The target was a TIGR02444 family protein from a Rhodospirillaceae bacterium.

Target sequence: MLTDFRKRDKSTMSLAFDECPFWDFSLKVYGQEGVSTACINLQDKHILDVNIILLSMWLGHGGYPIMDHDTLMRALNVSRRWNKDIICGIRAVRLALKDDFSPISAENCENLRQSILSLEIDGEHLEQVALASTVTATPNPDLEPSLRLAICTANLGLYLTHLETKLDEKDYVDVRIILSATFPNLESEAVDSAIESLAAI

Starting nanobody, numbered sequentially along the chain: EVQLVESGGGLVQAGGSLRLSCAASGSISSASAVGWYRQAPGKQRVVVASIFLNNFIYYSNSVKGRFTISRDNAKNTVYLQMNSLKPEDTAVYYCWLYTRSSTNYWGQGTQVTVSS

The two are predicted to dock like this:
């Protein structure tokens, strides 16, 4: 490749992200202690999509009506295609850069890996923007927290029923972590009641 | 616009039972949720039980195991069977409908009084 190559103005290559309350919510909740592990446990054991779990939480927390089946189907289609065709490709490159590529230095491989990780995170951000766009309802700001919790739980119930997934007691520990992180100001009894309602489906 | 009319309230002794009914002027089968709130004297209105579009049922902790919510979509009617009533259950009970467009509709309320 010919090298009349000067430093590229990287600011003209930046992604433009629309404001995405779902992304902001996901960063806050997923970053809380134990939540990423809880989500990954459910994903690995039951093939649950972490972004659909987070969408279920965001909608209830935000005061949206329960997802209908058509909204869930649109969300699953967005997540499946983008993840398969884009995210998995970027992640594969990031994982490959953990290997030794001498004479390319380990430091340069790690710096490139961190740049790829940044792009993978941008891809997840774009996915959540697209997931949020599948939601056509408007939120009701006047819903009380216990009802918001119930909607989160009902949304997760819709997803589990669609997958024909039965959760066990260990799985409900992970669900409890996620619900408690979504509603840190609710008493544990409210979360316990939501778990019992979920288990009864 | 949906109108909700409650019935079945009254005075009952502790340990007794009541069944509340709520007749809706429109379809409840397409609502995001239907359910019951209550407001005790001097307290805020709080959710008691709800049925969501996917038939998921939620109960508040204070009534779980004693109250049963159900609906008859053909009659556009929501029910609350209240068993093992306690004086703490004394309140005005409101039928509630939550639309897919995030709009609340409320009934006028029906008084339930549980004597000790």
């Amino acid at each position: 490749m010919l090298t009349d190559f000067r430093k590229r103005d990287k600011s003209t290559m930046s992604l433009a992200f629309d404001e995405c309350p779902f992304w902001d919510f996901s960063l806050k909740v997923y970053g809380q202690e134990g939540v990423s592990t809880a989500c990954i446990n459910l994903q690995d054991k039951h093939i649950l999509d972490v972004n659909i779990i987070l969408l279920s939480m965001w909608l209830g927390h935000g005061g949206y009506p329960i997802m209908d089946h058509d909204t869930l189907m649109r969300a699953l289609n967005v997540s499946r295609r983008w993840n398969k065709d884009i995210i998995c490709g970027i992640r594969a490159v990031r994982l490959a850069l953990k290997d030794d590529f001498s004479p390319i230095s380990a430091e340069n491989c790690e710096n490139l890996r961190q740049s790829i990780l940044s792009l993978e995170i941008d891809g997840e951000h774009l996915e959540q923007v697209a997931l949020a766009s599948t939601v056509t309802a408007t939120p009701n700001p006047d819903l009380e927290p216990s009802l918001r919790l119930a909607i989160c739980t009902a949304n997760l119930g819709l997803y589990l029923t669609h997958l024909e997934t039965k959760l066990d007691e260990k799985d409900y520990v992970d669900v409890r972590i996620i619900l408690s992180a979504t509603f840190p100001n609710l008493e544990s009894e409210a979360v316990d009641s939501a778990i019992e309602s979920l288990a009864a489906i | 616009e949906v109108q909700l009319v409650e019935s079945g309230g009254g005075l009952v002794q502790a340990g007794g039972s009541l069944r509340l009914s709520c007749a809706a002027s429109g379809s409840i089968s397409s609502a995001s949720a239907v359910g019951w709130y209550r407001q005790a004297p001097g307290k805020q209105r709080v959710v008691v039980a709800s049925i969501f579009l996917n038939n998921f049922i939620y109960y508040s902790n204070s009534v779980k195991g004693r109250f049963t919510i159900s609906r008859d979509n053909a009659k556009n009617t929501v029910y609350l069977q209240m068993n093992s009533l306690k004086p703490e259950d004394t309140a005005v009970y409101y039928c509630w409908l939550y639309t897919r467009s995030s709009t609340n509709y409320w009934g006028q309320g029906t008084q339930v009084t549980v004597s000790s």

All structures and effects on binding were computed, and none was tested by experiment.

In round 1, T103->V in the binder's CDR3 had a roughly neutral influence on predicted binding. Neither threonine nor the similarly shaped valine made steady contact with the target, so the hydroxyl probably had little to contribute. The starting nanobody remained the working design.

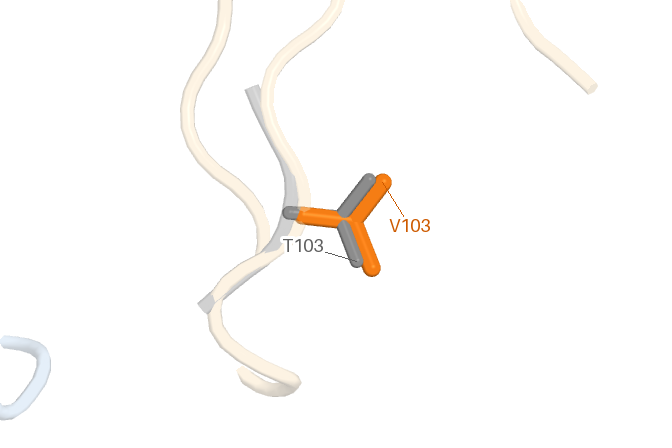
T103->V, with no target residue close enough to draw; close-ups show old side chains in gray, new ones in orange and target residues in blue. Each close-up shows one of several predicted models, with close polar atoms joined by dashes; a bond that most other predictions lack is treated as absent in the text.

With N54->V/Y98->F in round 2, the modeled complex seemed more loosely bound. In CDR2, N54 had rested against target I66 and hydrogen-bonded to the backbone of target A154, whereas valine made no steady contact. In CDR3, F98 still lay against target P65, N140 and L143, but lacked the hydroxyl that had bonded to the target's G63 backbone. Either lost hydrogen bond could have mattered, and both swaps were dropped.

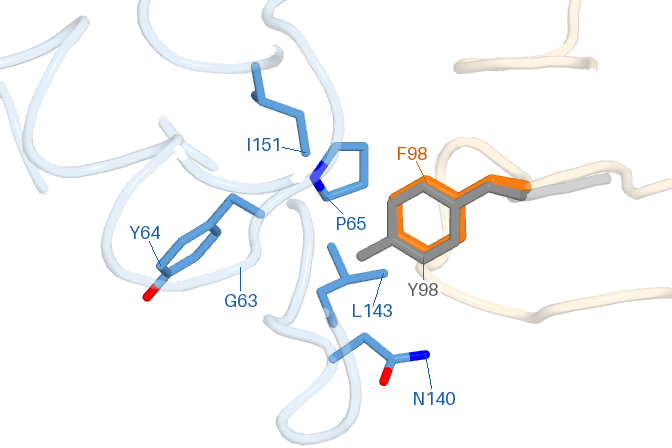
Y98->F beside target G63, P65, N140 and L143.

Round 3 tried S102->F in CDR3, and predicted binding suffered greatly. Serine had nestled against target P65 and N140, hydrogen-bonding to the backbone of target T138 and, through its own backbone, to N140. The variant could not be placed reliably on the target. A bulky ring without a hydroxyl probably did not suit this close fit between loops, and serine stayed.

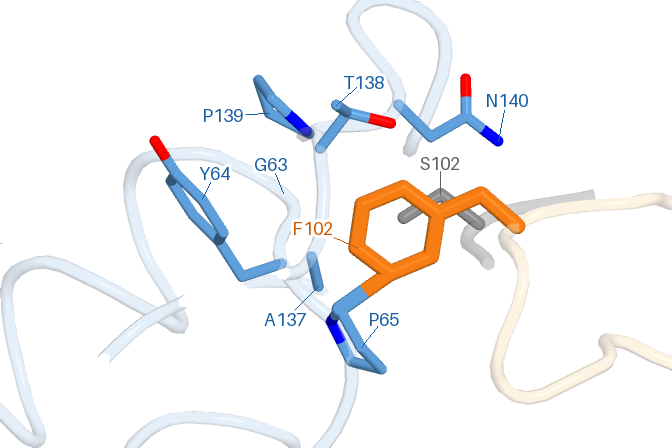
S102->F near target P65, T138, P139 and N140.

In round 4, N54->D/Y58->Q in CDR2 strongly disfavored binding in the prediction. No dependable pose emerged, and the pair was set aside. Aspartate lacks the amide hydrogen with which N54 probably bonded to the target's A154 backbone, while glutamine removed a ring that had covered target A150. Their separate costs were unknown.

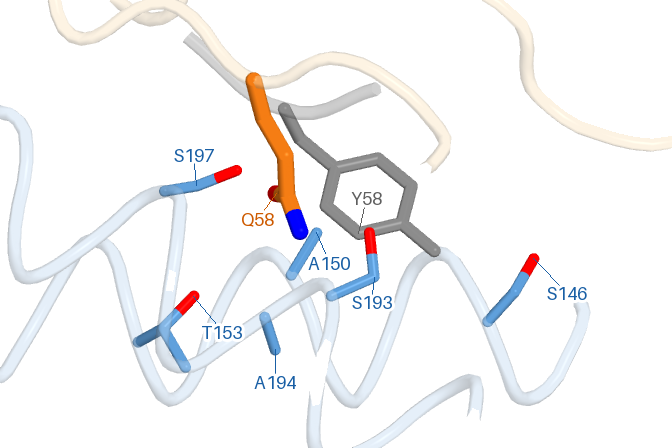
Y58->Q near target A150, S193, A194 and S197.

With F56->Y/S102->T in round 5, the complex was predicted to be far more loosely bound. F56 in CDR2 had sat among target T153, A154, S197, L198 and I201. Both swaps looked conservative, yet the variant's position became uncertain. An added hydroxyl in that largely nonpolar patch, or an added methyl at binder position 102, may have been too much. Neither was kept.

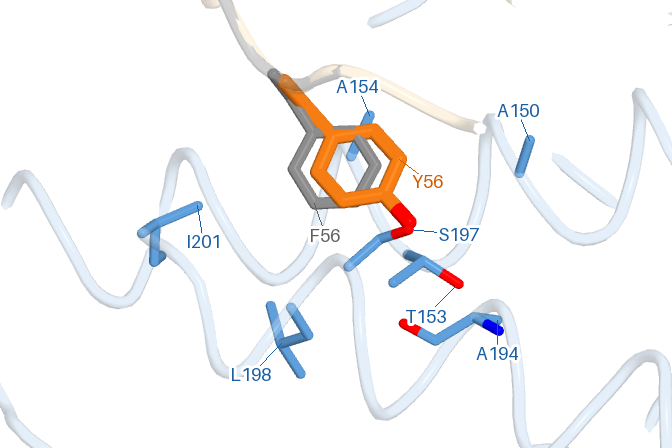
F56->Y laid onto the earlier design's pose, near target T153, A154, L198 and I201.

When round 6 tested Y58->A alone, predicted binding suffered. Tyrosine had lain against target A150, but alanine only grazed A150 and S197. This suggested that a large side chain was needed to cover that helical surface, and tyrosine was retained.

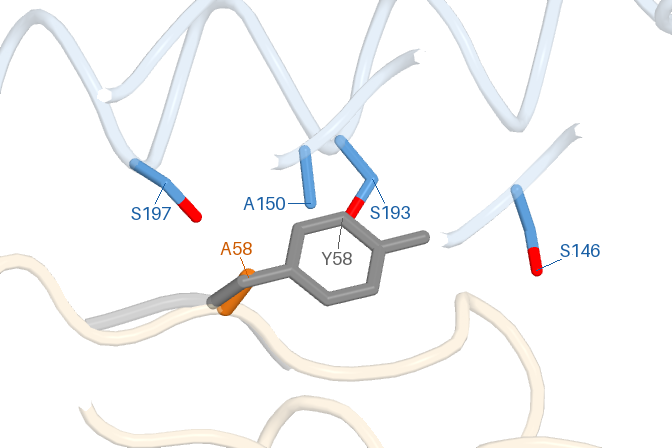
Y58->A facing target A150 and S197.

In round 7, F52->I/Y58->L in CDR2 was computed to disfavor binding heavily. F52 had spanned a hydrophobic patch of target I66, L147, A150, I151 and A154. With both rings replaced, no convincing pose was found. Branched aliphatic side chains may have filled the space less well than flat rings, though the blame could not be divided. The working design stood.

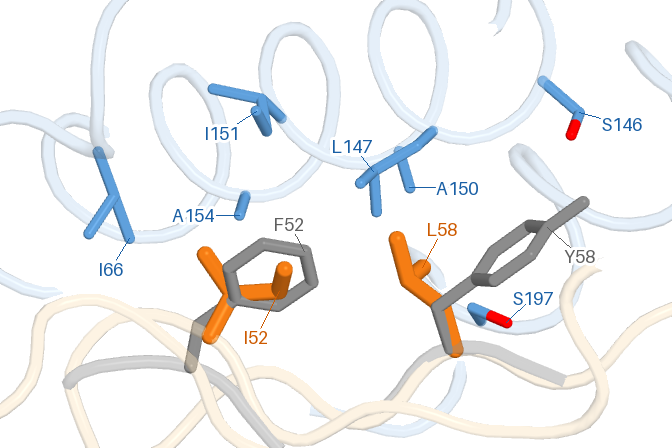
F52->I/Y58->L laid onto the earlier design's pose, near target I66, L147, A150, I151 and A154.

With N55->D/N104->E in round 8, the modeled complex seemed much more tightly bound. Binder position 55, in CDR2, had no steady contact before or after. In CDR3, N104 had only brushed target N140 and L143, whereas the longer glutamate settled against L143. Meanwhile, binder Y98 lost contact with target P65 and N140. These changes did not explain so large a gain, and neither swap was tested alone. Both entered the working design.

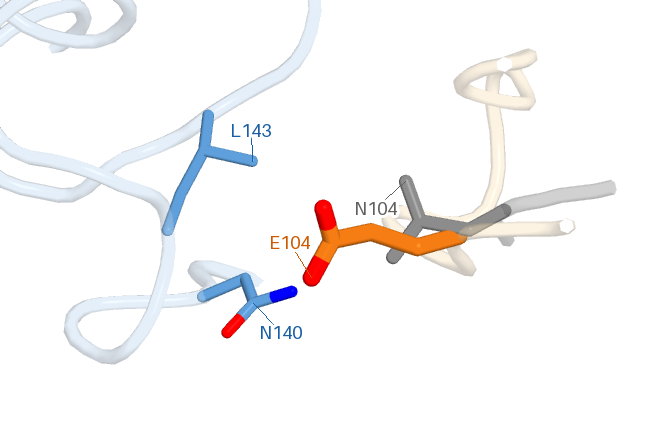
N104->E beside target N140 and L143.

Round 9 brought S32->E/I57->T, and predicted binding fell sharply. E32 in CDR1 kept serine's contact with target P65 and its hydrogen bond to the target's I66 backbone. T57 in CDR2 likewise kept a backbone bond to target S197. Elsewhere, despite a few new contacts, binder Y98 lost its bond to target G63, and binder S102 lost its bonds to target T138 and N140. The pair may have disturbed CDR3 indirectly, and it was discarded.

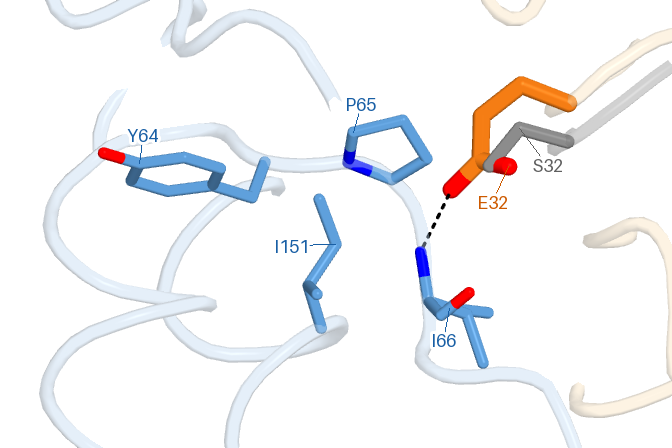
S32->E beside target P65 and I66.

In round 10, S50->Y in CDR2 favored binding in the prediction. Serine had hardly reached target L147. Tyrosine laid its ring against L147 and A150 and hydrogen-bonded to target E144, which also gained a bond from binder Y37 in the framework. The ring apparently filled unused space while its polar tip found a partner. Y50 joined the working design.

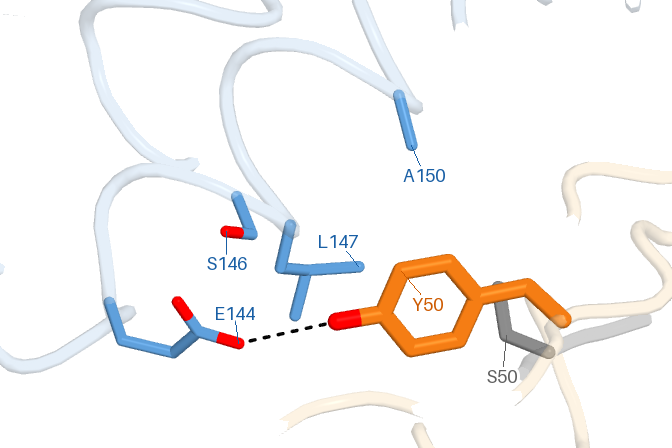
S50->Y beside target E144, L147 and A150.

With N54->W/F56->N in round 11, the computed complex seemed much more loosely bound. Tryptophan touched target L158 but gave up asparagine's contact with I66 and its bond to A154. N56 kept only target I201 from phenylalanine's broad patch, and binder I57 lost its bond to target S197. Reversing the polar and aromatic roles of these positions appeared to suit neither site, and the pair was dropped.

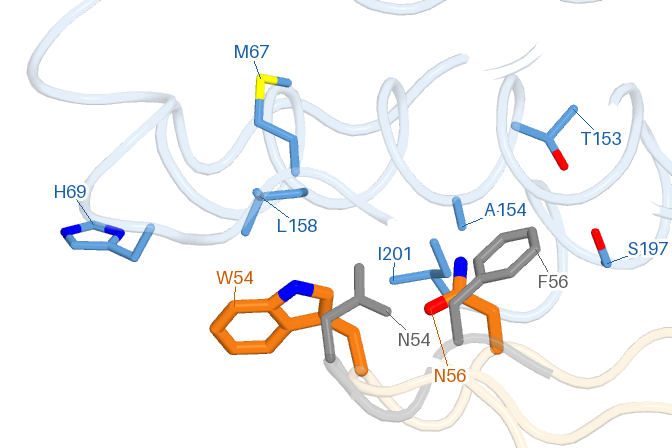
N54->W/F56->N near target A154, L158, S197 and I201.

Round 12 tested Y58->H/Y98->W, and predicted binding suffered badly. Binder Y58 by then covered target A150, S193 and A194, but histidine reached only A150. W98 added contacts with target Y64 and I151 while losing the bond to G63. The backbones of binder I57, N61 and S102 also lost their bonds to target S197, S193 and N140, respectively. The extra packing apparently could not compensate, so both tyrosines stayed.

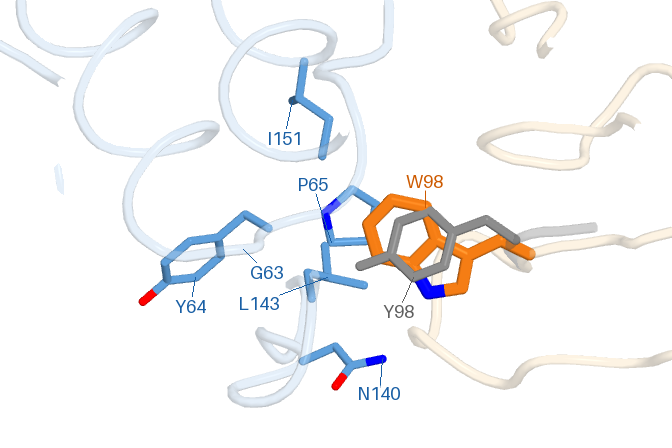
Y98->W among target G63, Y64, P65, L143 and I151.

In round 13, Y58->L alone was predicted to disfavor binding. Leucine touched target A150 and S197 but left S193 and A194. Binder K64 gained bonds to target S193, while binder I57 and N61 lost their backbone bonds. Hydrophobicity alone seemed insufficient, perhaps because tyrosine's broad ring helped seat the neighboring backbone. The swap was not kept.

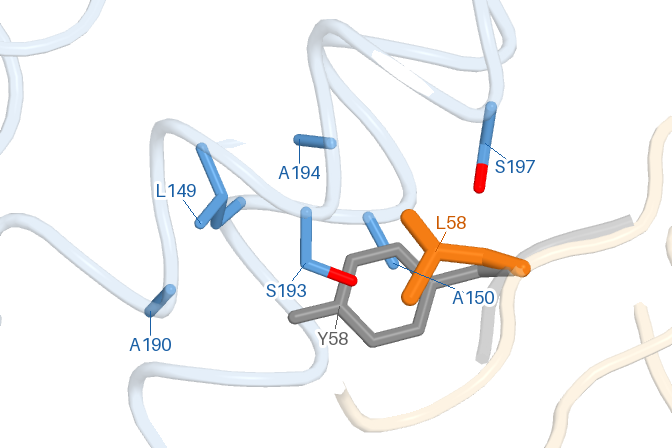
Y58->L near target A150, S193, A194 and S197.

With S32->F in round 14, the modeled complex seemed far more loosely bound. The pose shifted, and phenylalanine left serine's place by target P65 for the patch of I66, L147, A150, I151 and A154 that binder F52 had occupied. Binder Y37 and Y50 lost their bonds to target E144. The ring probably did not fit the original site, and serine was retained.

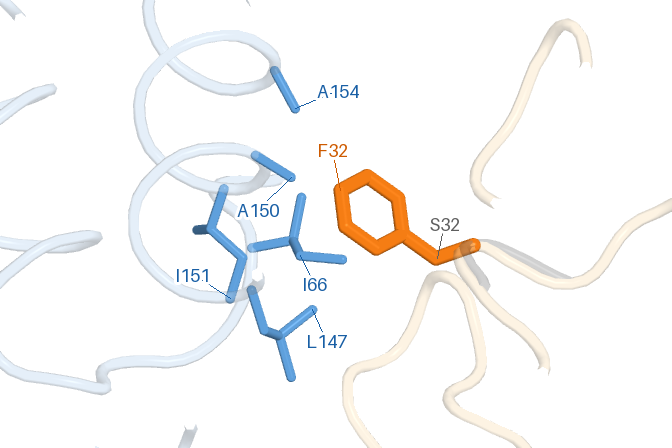
S32->F with the old binder laid onto the new pose, near target I66, L147, I151 and A154.

Round 15 tried Y58->D/S102->I, and predicted binding dropped steeply. The variant had no trustworthy pose. Aspartate put a short, charged group where a ring had covered target A150 and A194, and isoleucine removed the hydroxyl near target T138. Either could have been responsible, and neither was carried forward.

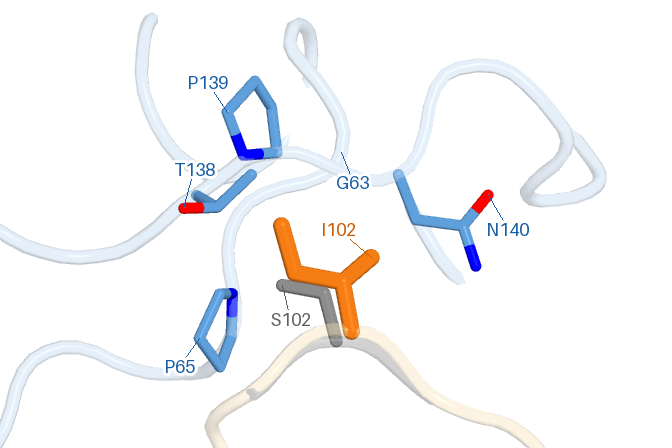
S102->I laid onto the earlier design's pose, near target P65, T138 and N140.

In round 16, Y98->E/R100->W in CDR3 strongly disfavored predicted binding. Y98 had engaged target G63, P65 and L143, while R100 only skimmed target P65, D68 and A137. The nanobody moved to a different pose, with E98 forming salt bridges to target R91 and R94, and W100 lying against target N83, I87, C88 and R91. These contacts apparently did not replace the original interface, and the pair was dropped.

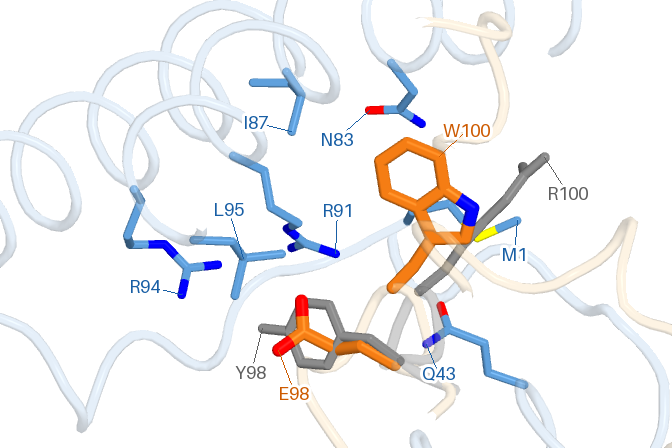
Y98->E/R100->W with the old binder laid onto the new pose, near target N83, I87, R91 and R94.

The best design overall came from round 10 and carried S50->Y/N55->D/N104->E. It had a confidently modeled interface and was predicted to bind far better than the starting nanobody.

Final sequence: EVQLVESGGGLVQAGGSLRLSCAASGSISSASAVGWYRQAPGKQRVVVAYIFLNDFIYYSNSVKGRFTISRDNAKNTVYLQMNSLKPEDTAVYYCWLYTRSSTEYWGQGTQVTVSS

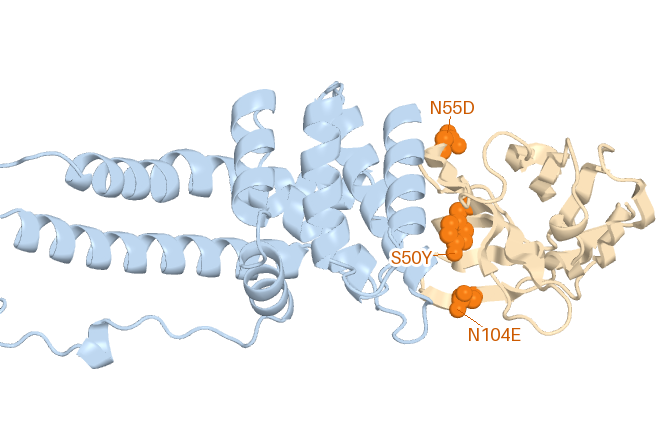
The whole final complex, with the target in pale blue, the binder in pale orange and side chains that differ from the start as orange spheres.

Taken together, the predictions favored aromatic CDR2 side chains on the target's helices. Binder F52 covered the patch around target L147 and I151, F56 reached L198 and I201, and Y58 spanned A150, S193 and A194. Binder Y50 combined packing with a hydrogen bond to target E144, a partner it shared with binder Y37. The acidic binder pair D55 and E104 was also favored, for reasons that remained unclear.

Against exposed target backbone, the predictions favored well-placed polar groups: binder S32 at target I66, N54 at A154, Y98 at G63 and S102 at T138. They argued against bulk at binder positions 32 and 102, and against smaller, nonaromatic side chains at 58. Replacing binder F52, N54, F56 or Y98 also looked risky, although that evidence came only from paired swaps.